A glutamine sits in a loop at one side of this binding site, offering an amide that can both donate and accept hydrogen bonds. It belongs to the target, an OmpR/PhoB-type domain-containing protein from Gammaproteobacteria, and the binder set against it was a nanobody (VHH).

Target sequence: MHLAKGKEYHFLNFQLVPDQARLLRQGVDVPLAPKTLHFLCLLIHAGNAVVSRDRLFDVLWEGRAVSDESLAQVVAQCRRALGDSAAQQKVIKTVPKLGFRFVPELRVVSAEEPTQL

Starting nanobody: EVQLVESGGGVVQPGGSLRLSCAASGFTISDATMYWYRQAAGIERELIASIDTDGIIYYVDSVKGRFTISRDNSENTMYLQMNSLRAEDTGLYYCTAYVFVGSNGRISYAFRYWGQGTLVTVSS

Here is the predicted structure of the unmutated complex.
């Protein structure tokens, strides 16, 4: 599951640039592990739909047996990078027993105006 | 048509000052996060300062305390006051913004626009 090539995805004061594997806050790189970035991309790709825990295990760990703590660490790391928390859930919403959902309104950004060519 | 036009570059001595302008047309600057980037010869553009729609300002460490970003909404113009200039500040200075072009429900769309750049040379 992946986002469209050549696009940036802006929400709040963040810029997600999947093609470059980067997350930026107001233009400044925010360090994020590749798996955690992939998690964020999965949530954004789903829009405001819930991404199930089973789906997250399948995609992020590709059939490896890992603990629930492994997913919890990825979620916590993502929240921390976004200035979010389990209490606030302003970017990542926990849907109990089901999974996680992306909350903010999304702005899709292109590098140049389509009429340039 | 959206345009960003930088001006105010020039040649100055170390320790000198310059004020750069970024005049915008086709959108209201208070509706976009506005950025200053610079590009020294042979390297990628680098962020130096930004101001968001709420007026929150960021500076990279190398310019903090020497450069001041501001905007004048009535002139639709962003400024960069550069003091205590150093040789390492030499480069082509660009402004950029992400400008809203429309929405479809919960998702909005924007394009990134760049100015042409204004050259700052700090003679050593």

Residues are numbered sequentially along each chain, with no antibody numbering scheme. Every structure, and every verdict on whether binding rose, fell or held, was computed rather than measured.

In the starting model, the binder's CDR2 and framework residue L47 met the target loop containing that glutamine, Q26, along with G27 and V28. CDR3 ran alongside the target strand from L106 to S110, pairing with it backbone to backbone like a neighboring strand in a sheet.

## Design 1: Y58T

After Y58T in CDR2, the predicted affinity for the target was about the same. The tyrosine had rested against target V28, whereas threonine formed a hydrogen bond with target Q26. Farther away, binder F111 lost contact with target P114. The new polar contact may have roughly offset the lost packing, and the starting design was retained.

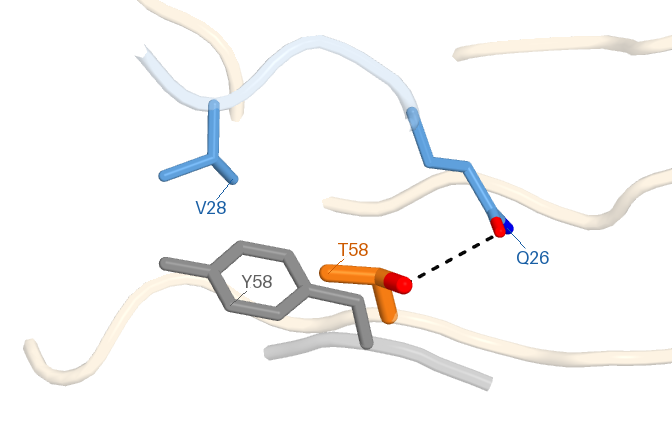
Y58T, with the old side chain in gray, the new one in orange, and target Q26 and V28 in blue. Throughout, dashed lines are the polar contacts of just the one model drawn; the discussion ignores those that don't recur across predictions.

## Design 2: Y58I

When it came to Y58I, predicted binding got better. Isoleucine exchanged the contact with target V28 for packing against target R25 and Q26. Binder Y35 and D52 also closed in on Q26, and binder S50 gained a hydrogen bond to its backbone, although binder S108 lost one to target R107. A compact, nonpolar side chain apparently let the binder settle around the loop. This became the best design so far.

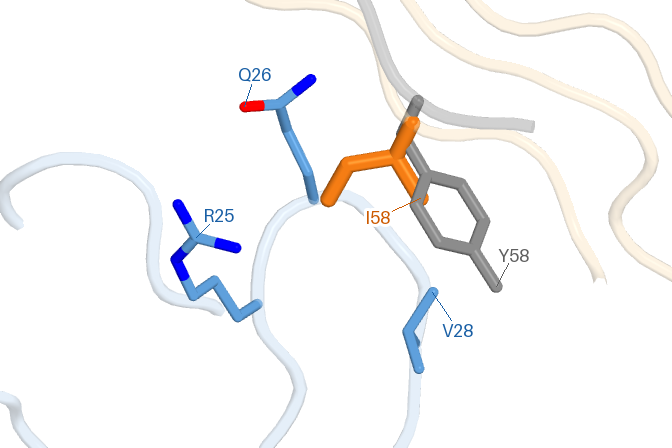
Y58I beside target R25, Q26 and V28.

## Design 3: N104T

The N104T mutation in CDR3 seemed to do little to predicted binding. Neither asparagine nor threonine made a lasting contact with the target, so there was probably little to gain or lose by exchanging these small polar residues. The mutation was not carried forward.

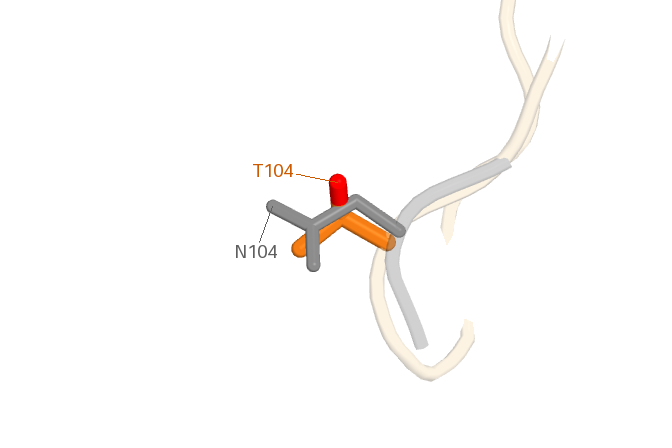
N104T, with no target residue near enough to be drawn.

## Design 4: Y109M

After Y109M in CDR3, the computed affinity was far lower. Tyrosine had packed against target V108, but methionine only grazed it, and the binder shifted on the target. A flexible chain may have been a poor substitute for a broad, rigid ring in the middle of the paired strand. Tyrosine stayed.

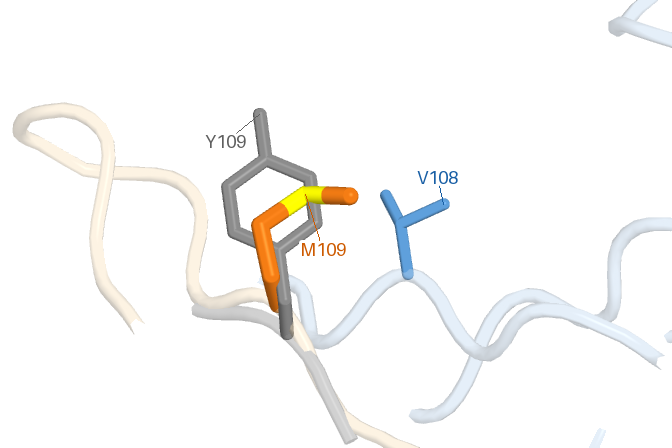
Y109M next to target V108.

## Design 5: D52Y

With D52Y in CDR2, modelled binding got much worse. Aspartate had lain against target Q26, while the tyrosine variant could not be placed reliably on the target, leaving its contacts unknown. Crowding of the loop by the large ring was a plausible cause, but only a guess. The mutation was dropped.

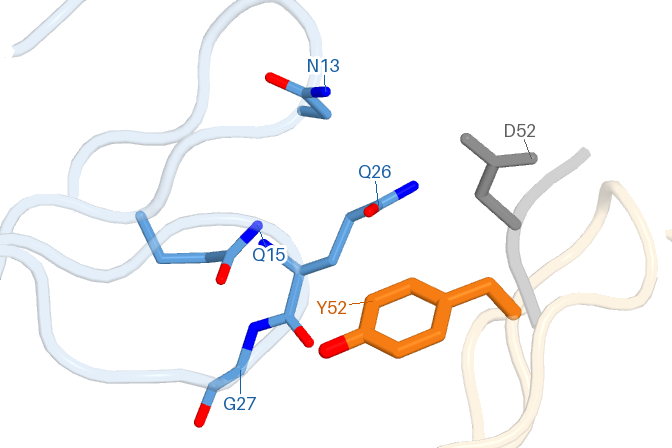
D52Y with target N13, Q15, Q26 and G27.

## Design 6: D52N

The D52N mutation seemed to help predicted binding. Asparagine kept the packing against target Q26 and added a hydrogen bond to it. Binder T33 joined the packing there, binder S50 gained a backbone hydrogen bond to Q26, and binder S108 recovered its bond to target R107.

Asparagine is nearly the size of aspartate, but it is neutral and can donate hydrogen bonds, which probably suited the target's amide. The best design so far now carried Y58I/D52N.

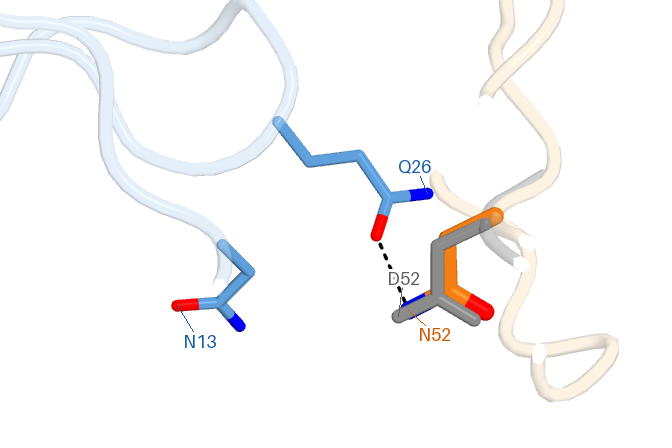
D52N beside target N13 and Q26.

## Design 7: Y98L

After Y98L in CDR3, the expected affinity fell sharply. Tyrosine had covered target H10 and V109 and hydrogen-bonded to target E8; leucine reached only V109. Binder T33 and Y35 also came away from target Q26, and binder S50 lost its backbone bond there. New contacts, including a salt bridge from binder R112 to target E8, apparently could not make up for this. Leucine was not kept.

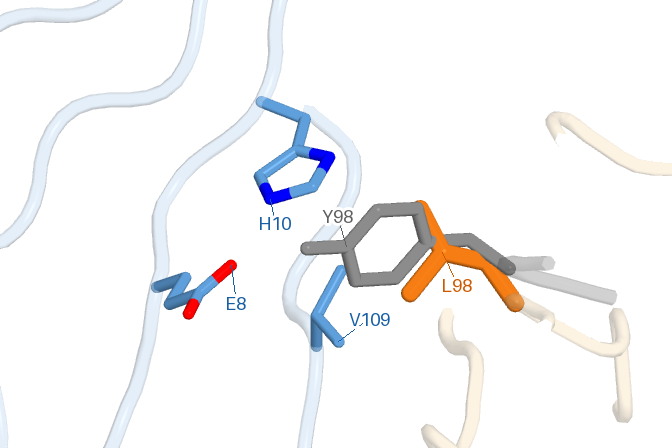
Y98L with target E8, H10 and V109.

## Design 8: N52Q

As for N52Q, predicted binding got much worse. Glutamine still packed against target Q26 and hydrogen-bonded to it, but the packing from binder T33 and Y35 and the backbone bond from binder S50 disappeared, while CDR3 gained contacts. The extra methylene may have preserved the amide's own interaction at the expense of its neighbors. Asparagine remained.

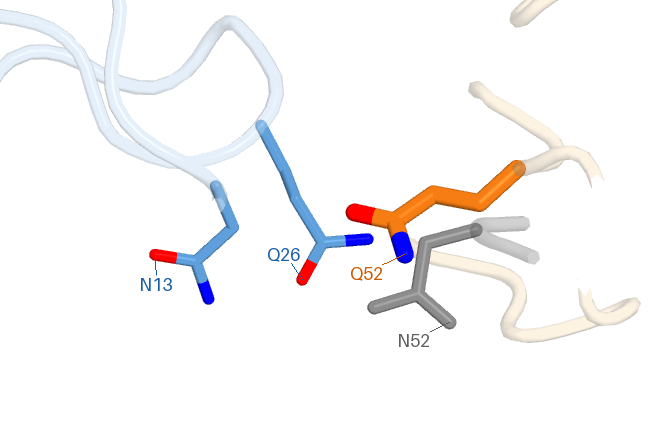
N52Q near target N13 and Q26.

## Design 9: Y109F

The Y109F mutation seemed to hurt computed binding badly. Phenylalanine lacks only the hydroxyl of tyrosine, and it still lay against target V108. CDR3 picked up contacts, but binder T33, Y35 and S50 again loosened around target Q26. No hydrogen bond to the target had been seen for that hydroxyl, so the local contacts did not explain the loss. Tyrosine was retained.

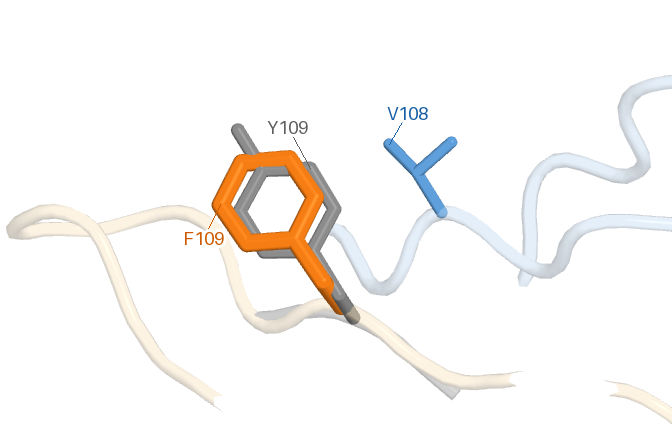
Y109F beside target V108.

## Design 10: R112F

After R112F in CDR3, the predicted affinity was far lower. In the best design so far, arginine only brushed target E8, V109 and S110, yet with phenylalanine no dependable binding arrangement emerged. Such light contacts did not account for the result, though a positive charge may have been useful near the target's glutamates. Arginine stayed.

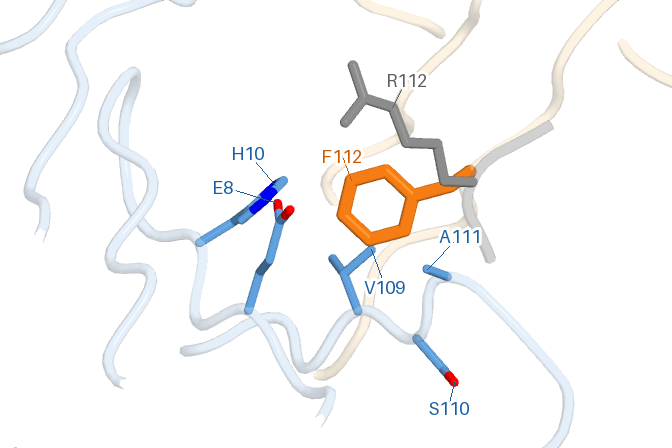
R112F laid onto the earlier design's pose, with target E8, H10, V109, S110 and A111.

## Design 11: F100I

When it came to F100I in CDR3, modelled binding improved. Both side chains packed against target R107, so the differences lay nearby. Binder R106 gained backbone pairing with target L106, and binder S108 went from hydrogen-bonding to target R107 to packing against it. Binder A110 left R107, and binder Y98 lost its bond to target E8.

The smaller side chain may have allowed the strands to pair more fully. The best design so far became Y58I/D52N/F100I.

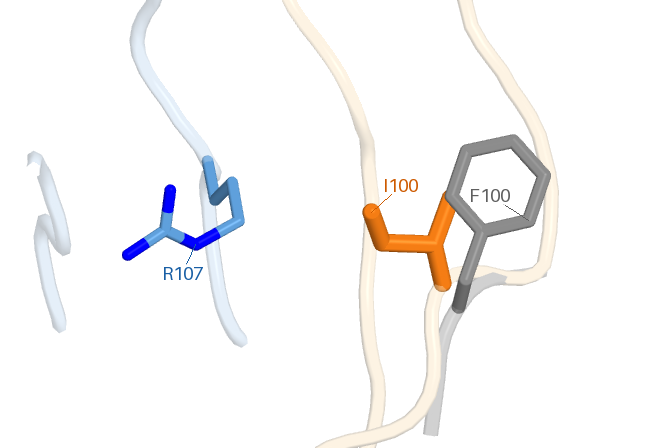
F100I next to target R107.

## Design 12: S108E

The S108E mutation in CDR3 seemed to hurt predicted binding. Glutamate preserved serine's backbone bonds to target L106 and V108 and added a salt bridge to target R107. Other contacts appeared too, but binder R106 lost its pairing with target L106. Charged groups pay a price for shedding water, and the salt bridge may not have covered both that cost and the disturbed pairing. Serine was kept.

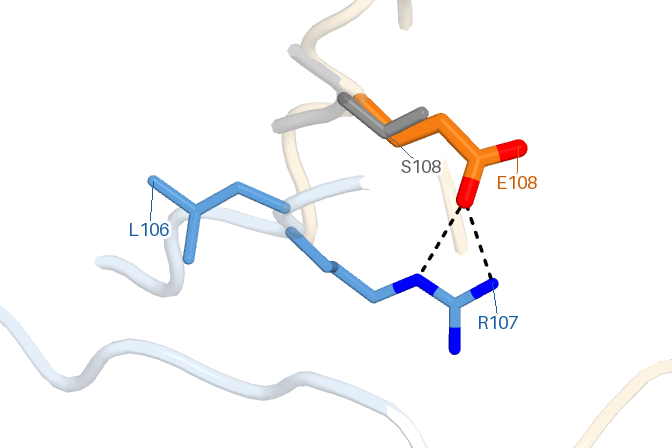
S108E with target L106 and R107.

## Design 13: Y98V

After Y98V, the computed affinity was lower. Valine still touched target H10 and V109, and binder R112 gained bonds to target E8 and S110, but binder T33 and Y35 withdrew from target Q26. Reaching the same surface with a shorter side chain may have compromised the fit at the loop. The mutation was set aside.

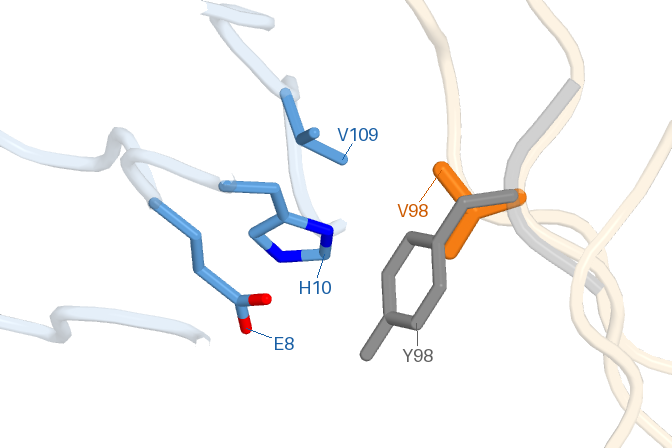
Y98V beside target E8, H10 and V109.

## Design 14: S108V

With S108V, predicted binding got much worse. Valine kept the backbone bonds and packed against target E105 as well as R107. Despite gains elsewhere, binder I100 lost contact with target R107, and binder R106 again lost its pairing with target L106. Together with the glutamate result, this suggested that there was little room for anything larger than serine, which stayed.

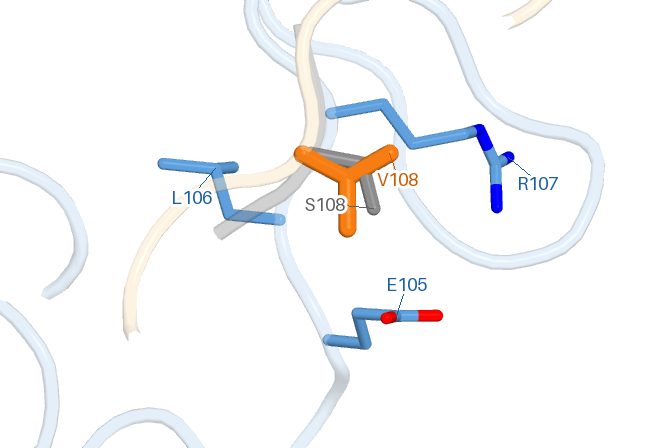
S108V with target E105, L106 and R107.

## Design 15: Y98H

The Y98H mutation seemed to do great harm to modelled binding. Histidine met target H10 and V109 as tyrosine had, but the binder moved and its T33 parted from target Q26. A smaller, more polar ring apparently could not support the same seating. The best design so far was unchanged.

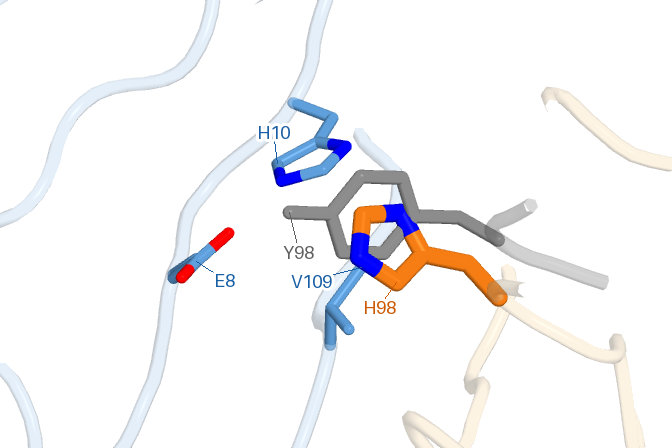
Y98H near target E8, H10 and V109.

## Design 16: F111R

After F111R in CDR3, the predicted affinity was about the same. Phenylalanine had lain across target S110, E112, E113 and P114, whereas arginine found no stable partner. Binder A110 lost its pairing with target S110, and contacts around target Q26 thinned. These losses did not explain the even result, although long-range attraction to the target's glutamates may have compensated. The mutation was not adopted.

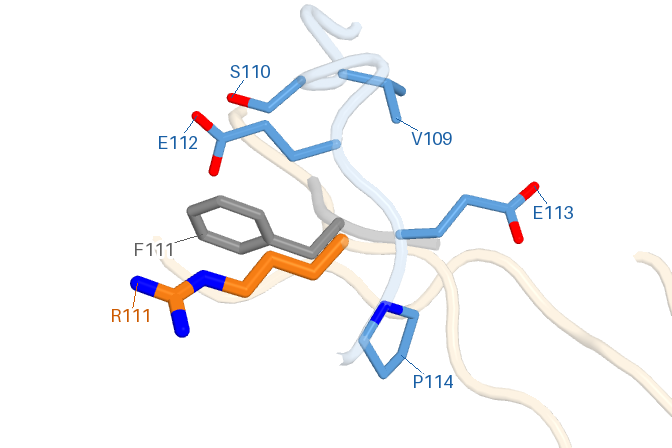
F111R with target V109, S110, E112, E113 and P114.

## What the target asks of a binder

The best design overall was Y58I/D52N/F100I. It was predicted to bind far better than the starting nanobody, and its interface was modelled with confidence.

Final sequence: EVQLVESGGGVVQPGGSLRLSCAASGFTISDATMYWYRQAAGIERELIASINTDGIIIYVDSVKGRFTISRDNSENTMYLQMNSLRAEDTGLYYCTAYVIVGSNGRISYAFRYWGQGTLVTVSS

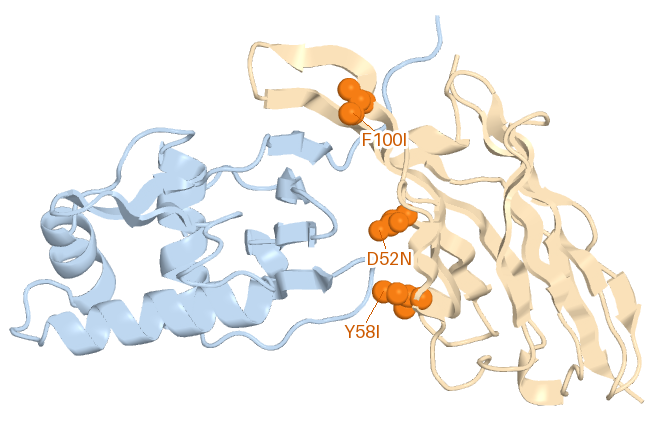
The whole final complex, with the target in pale blue, the binder in pale orange and the Y58I/D52N/F100I side chains as orange spheres.

The predictions favored a close fit around target Q26, supplied by binder T33, Y35, S50, N52, I56 and I58, with binder L47 against target G27. At binder position 58, nonpolar isoleucine did better than tyrosine or threonine. At position 52 they favored a short, neutral amide, and both glutamine and tyrosine were costly.

They also favored backbone pairing of binder R106, S108 and A110 with target L106, V108 and S110. The preferred binder side chains around this strand were a small serine at 108, isoleucine over phenylalanine at 100, and tyrosine at both 98 and 109, where every replacement tried did worse. Arginine was strongly preferred to phenylalanine at 112 despite its sparse contacts, while positions 104 and 111 each tolerated the one substitution tried.

The changes to avoid, by these predictions, were enlarging binder residues 52 or 108 and trimming the tyrosines at 98 or 109. An added salt bridge was no assurance of better computed binding, and the favored design held the target's loop and its strand at the same time.